A binder for this site has to cover greasy side chains and accommodate charged ones close by. The target, a cation efflux protein from Peptostreptococcaceae (possibly a single domain of it), presents a largely hydrophobic helix followed by a stretch where acidic residues and lysine mix with nonpolar ones.

Target sequence: MAIFVAKVGISILISSVNELMDVSVDEEEIKELKFIVADTEGVKNLGDIKTRKHGAMAYVDLTICVDENLTVKQGHDIATKLEKHIIKHMEFVKGITVHVEPCTNCQGNKCNN

The starting design is an 85-residue minibinder that meets the target with two helices: HHFKIFLASLHPYLLLELHKMAKRRVEGIKEEVRRRIRELEERGELNMESFMRVLREGREKKKAAVASYIKIHLSLQSKFIYLLN

Folding the sequences together gives this model.
Amino acid sequence: MAIFVAKVGISILISSVNELMDVSVDEEEIKELKFIVADTEGVKNLGDIKTRKHGAMAYVDLTICVDENLTVKQGHDIATKLEKHIIKHMEFVKGITVHVEPCTNCQGNKCNN
Amino acid sequence: HHFKIFLASLHPYLLLELHKMAKRRVEGIKEEVRRRIRELEERGELNMESFMRVLREGREKKKAAVASYIKIHLSLQSKFIYLLN
């Protein structure tokens, strides 16, 4: 009797903790990403953001555009800087992929890609 | 003997109600974060620092709520095991 009750209780606890911590990225967390991108030097605009979560951890794919006249190394360095900045401020982010594109539709400091 | 069987059959329902209470508290924390951000926006006080602070405080409250749930769950589990022995 007691062994079965213990197994059921532990199973429910594990399942419950996973559900309570497994939160899809919401509107506020997307805004947090946007603020971090805007604070990163060299990024001209932010494109698509794709996120997924596993428990308390999140994986983020995002697209940025940079000055089209930059070298590949310069674009990569900006992406690396952004990645480090995101991990610094959003510790629940386990993995991040930054896709870099040249900005081609700029008006002032804002670009559409 | 019948009492122990009755207690064992109630055990999962009590744990599920505890889970529902924890879930409502987590959702309440999310709504509080949204409200605080909206209030900052309306006052013109929303910037990177204030936004990040509200989000960090919300995440800490969520961690505390989940930690409290774990403690209560384990306490209830221990009491059930004791009563069934």

Every structure and binding outcome here is predicted by computation, and none is measured. Each mutant is made from, and compared with, the best design so far, called the template.

Mutating binder Lys30 to Arg and Arg34 to Asp leaves the ranking about the same. Arg30 gains a salt bridge to target Glu27, while position 34 trades its pairing with target Glu28 for one with Lys31. Gains and losses may cancel, and the starting design remains the template.

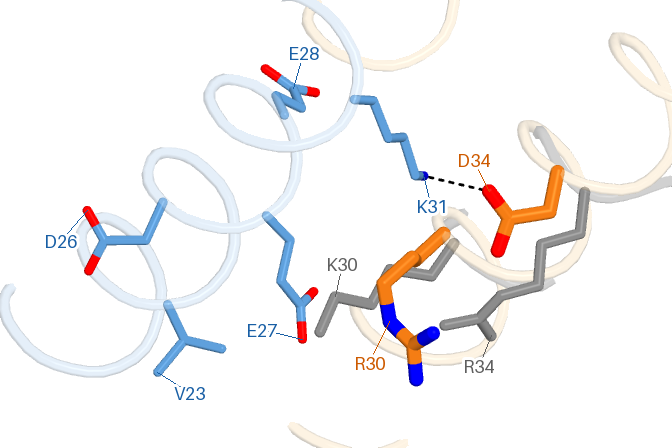
Arg34 to Asp and Lys30 to Arg near target Glu27, Glu28 and Lys31, with old side chains gray, new ones orange and target residues blue. Here and below, any dashes link polar atoms that lie close in one sampled model; the discussion ignores those that don't recur across predictions.

Changing Ile37 to Thr and Arg59 to Lys is predicted to be roughly neutral. Position 37 only grazes the target either way. Position 59 loses its salt bridge to target Glu32 and its contact with Phe92, perhaps offset by a new bridge from binder Glu41 to target Lys31. Neither mutation is kept.

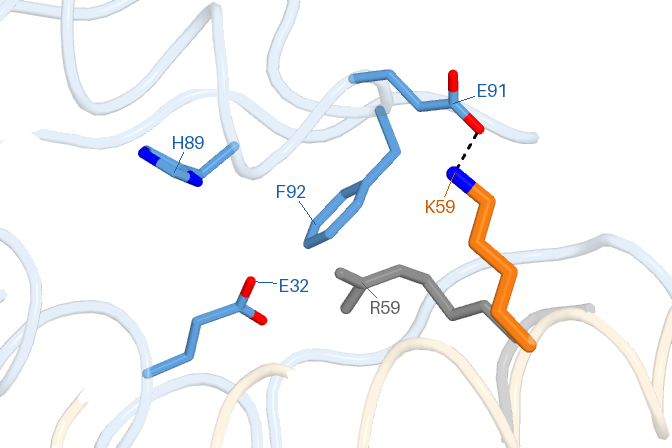
Arg59 to Lys, with target Glu32 and Phe92.

Leu46 to Asp is predicted to strengthen binding greatly. The leucine, in the loop between the binder's helices, has no steady partner, whereas aspartate forms a salt bridge with target Lys31. Binder Glu41 joins it on that lysine, and binder Lys62 gains a hydrogen bond to the backbone of target Asp22. Matching the lysine's positive charge probably outweighs some packing lost elsewhere. This mutant becomes the template.

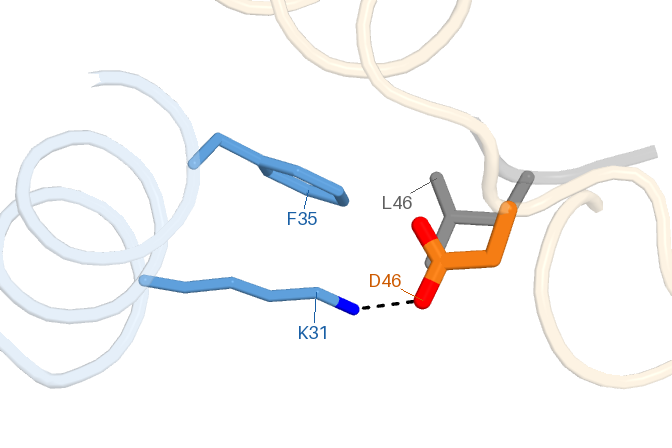
Leu46 to Asp, with target Lys31 and Phe35.

With Met48 to Phe and Phe51 to His, both in the second helix, the modelled interface deteriorates sharply. Phe48 reaches more of the target, but His51 keeps only target Phe35, giving up Glu28, Lys31 and Glu32. A smaller, polar ring may cover their carbon stems poorly, though this pair cannot apportion blame. The template stands.

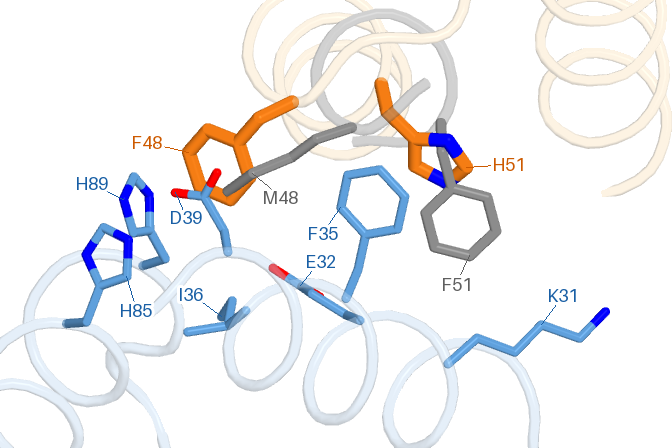
Met48 to Phe and Phe51 to His, near target Lys31, Glu32, Phe35 and Asp39.

The mutant combining Asp46 to Asn with Lys62 to Asn ranks far worse and is dropped. Neutral Asn46 holds target Lys31 by a hydrogen bond in place of the salt bridge. Asn62, apparently too short, loses the hydrogen bonds to the target backbone at Leu20 and Asp22, along with contact to Met21. Either loss could matter.

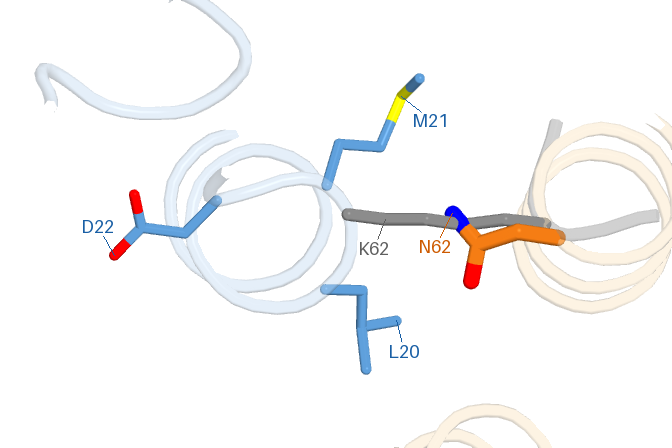
Lys62 to Asn, beside target Leu20, Met21 and Asp22.

Ala8 to Met together with Met48 to Leu is expected to hurt considerably. Met8 settles against target Met1, and Leu48 retains target Phe35 and Asp39, so the local contacts offer little explanation. The cost may be indirect, since binder Asp46 loses its bridge to target Lys31. Both mutations are discarded.

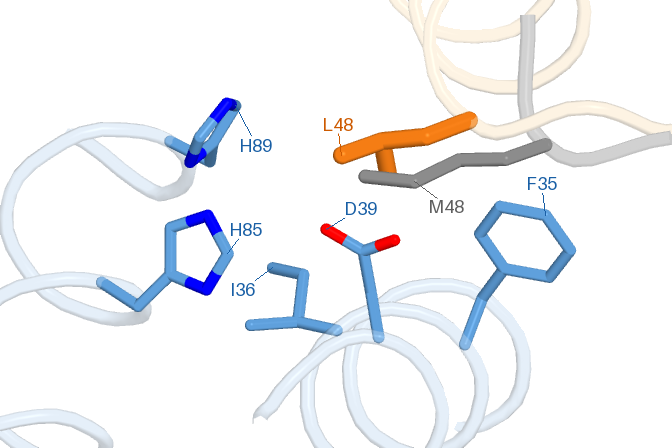
Met48 to Leu, with target Phe35 and Asp39.

For His11 to Arg, in the first helix, the predicted effect is negative. Histidine rests against target Val5, whereas arginine hydrogen bonds to that residue's backbone. Meanwhile binder Gln77 loses its bonds to the backbone of target Val5 and Ala6, suggesting that the long newcomer displaces an existing partner. His11 stays.

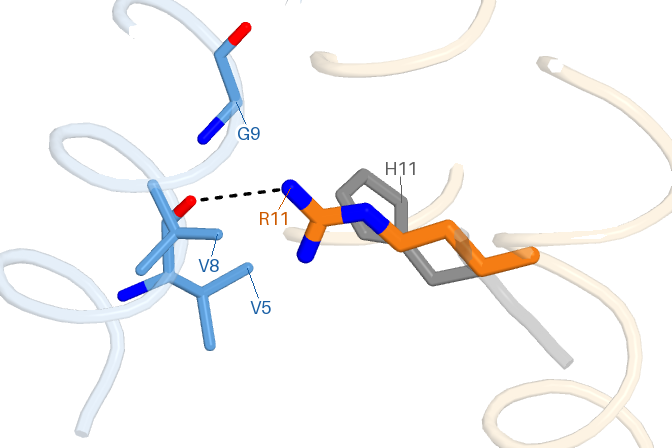
His11 to Arg, near target Val5, Val8 and Gly9.

Pairing Asp46 to Leu with Gln77 to Thr is predicted to weaken binding greatly. The reversion removes the loop's salt bridge to target Lys31, and the shorter Thr77 loses the backbone hydrogen bonds at target Val5 and Ala6. Undoing the earlier gain could explain much of this, leaving threonine's share uncertain. The template is unchanged.

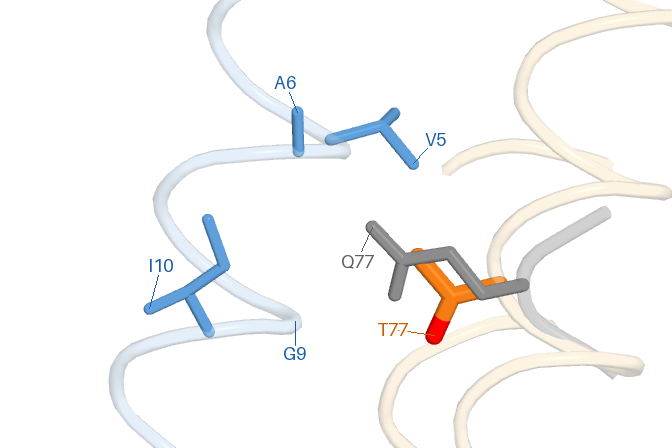
Gln77 to Thr, with target Val5, Ala6 and Gly9.

Val26 to Met with Leu55 to Asn ranks far worse and is set aside. Met26 makes fuller contact with target Leu20, while Asn55 replaces packing against target Glu28 and Glu32 with hydrogen bonds. Those bonds may not repay the cost of taking an amide out of water, and the bridge from binder Asp46 also disappears.

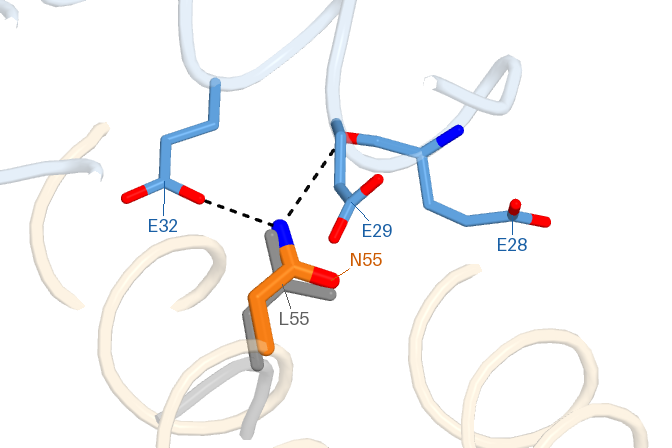
Leu55 to Asn, with target Glu28, Glu29 and Glu32.

The predicted effect of Ile5 to Phe plus Asp46 to Leu is strongly negative. Position 5 goes from brushing target Met1 to having no steady contact, while target Lys31 loses its bridges to binder positions 46 and 41. The missing loop charge is the likelier cause, given its earlier effect alone. Asp46 is retained, as is Ile5.

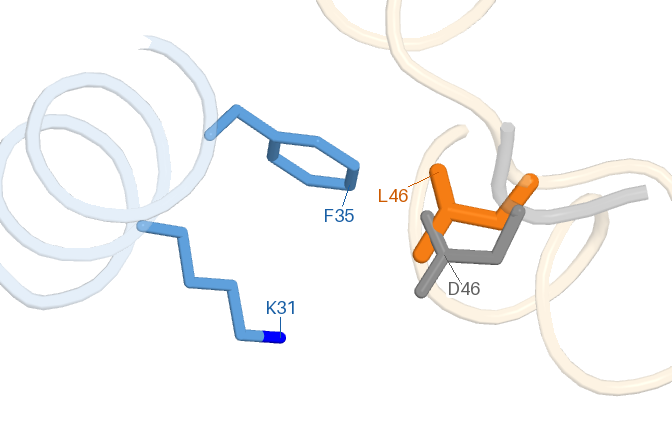
Asp46 to Leu, beside target Lys31 and Phe35.

On changing Ile37 to Leu and Lys63 to Phe, the modelled interface deteriorates badly. Leu37 still lies against target Glu28, and Phe63 finds target Met21. However, binder Arg34 and Asp46 lose their bridges to target Asp26 and Lys31 respectively, which may outweigh the added hydrophobic contact. Neither mutation carries forward.

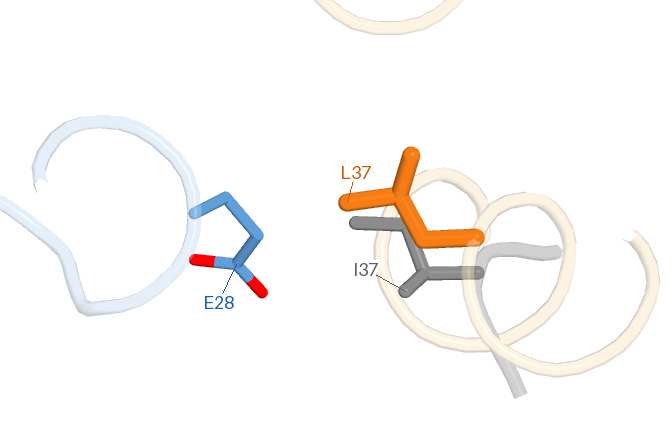
Ile37 to Leu, next to target Glu28.

Asn47 to His with His73 to Gln is expected to hurt, so the template stays. Loop position 47 has little contact before or after. His73, by contrast, hydrogen bonds to the backbone of target Gly9 and lies against Ile12 and Leu13, of which glutamine keeps only Leu13. That makes position 73 the more plausible cause.

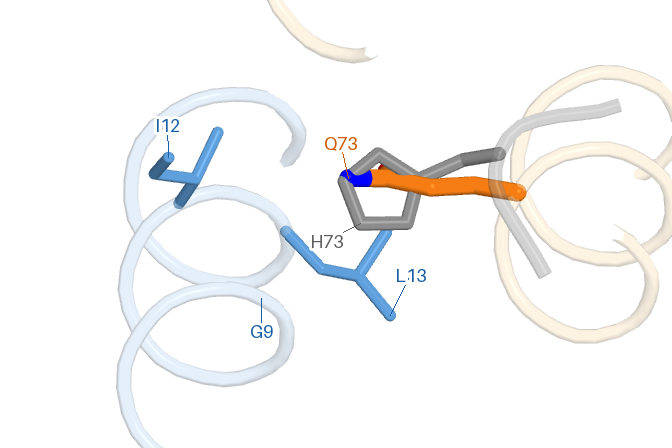
His73 to Gln, with target Gly9, Ile12 and Leu13.

Met52 to Gln ranks far worse and is rejected. Methionine touches target Glu32, Ile36 and His89, while glutamine gains a hydrogen bond to His89 but loses Ile36. Since the side chains are similar in length, this position seems to need hydrophobic character.

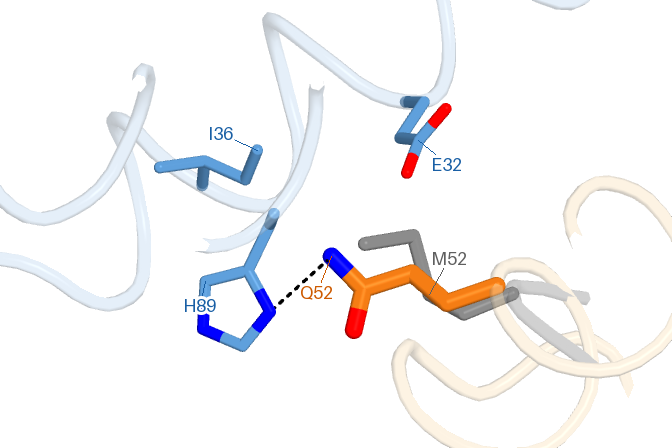
Met52 to Gln, among target Glu32, Ile36 and His89.

Met48 to Phe, on its own, is predicted to weaken binding substantially. The ring keeps target Phe35 and Asp39 and adds Ile36 and His89, yet binder Asp46, Phe51 and Lys62 lose their respective links to target Lys31, Glu28 and Asp22. Its rigid bulk may shift the binder, so that a local gain costs more elsewhere. Met48 stays.

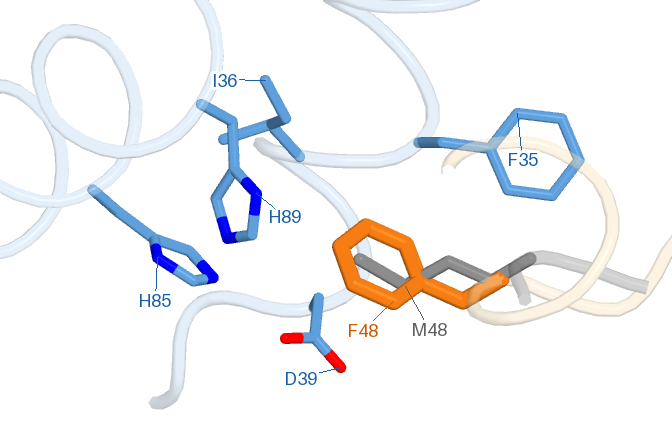
Met48 to Phe, with target Phe35, Ile36, Asp39 and His89.

Phe51 to Tyr combined with Lys62 to Leu is expected to hurt severely and is not adopted. Tyrosine adds a hydroxyl, and leucine's side chain cannot donate lysine's hydrogen bonds. The mutant cannot be placed reliably on the target, however, so contacts cannot explain the result.

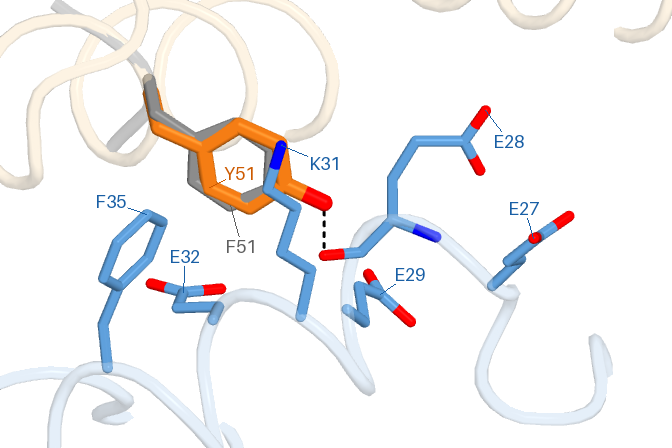
Phe51 to Tyr, with target Glu28, Lys31, Glu32 and Phe35.

With Leu55 to Met and Val66 to Ile, the modelled interface improves. Met55 keeps target Glu28 and Glu32 and also reaches Glu29, while Ile66 adds target Leu20 to its contact with Met21. Nearby, binder Tyr69 picks up target Val17. Modest nonpolar extensions seem to fill space without disturbing the salt bridges, although neither mutation can be credited separately. Both are kept.

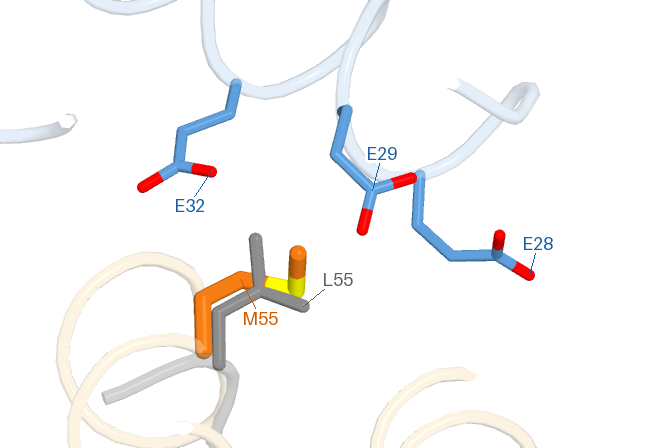
Leu55 to Met, with target Glu28, Glu29 and Glu32.

The best design overall carries Leu46 to Asp, Leu55 to Met and Val66 to Ile. It ranks far better than the start, and its interface is confidently predicted.

Final sequence: HHFKIFLASLHPYLLLELHKMAKRRVEGIKEEVRRRIRELEERGEDNMESFMRVMREGREKKKAAIASYIKIHLSLQSKFIYLLN

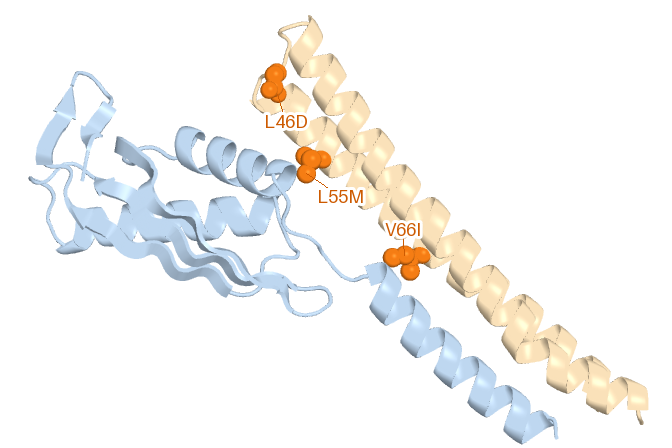
The final complex, with the target pale blue, the binder pale orange and the side chains that differ from the start as orange spheres.

The predictions favor, above all, a negative charge at binder position 46, joining Glu41 opposite target Lys31. Nearby they favor flexible, nonpolar methionines at binder positions 48 and 52, against target Phe35 and Ile36 respectively. On evidence from paired mutations, they also favor Phe51 and Met55 over the stems of the target's glutamates, Lys62 reaching the target backbone, and Ile66 against target Leu20 and Met21. Along the target's hydrophobic helix, the preferred design keeps binder His11 for packing, and His73 and Gln77 for backbone hydrogen bonds.

The models argue against removing the loop's charge, or placing phenylalanine at binder position 48, glutamine at 52 or arginine at 11. Less certainly, they disfavor polar side chains at 51 and 55. Added contact is expected to help when the existing network survives, so check any new side chain for its effect on the salt bridges to target Lys31.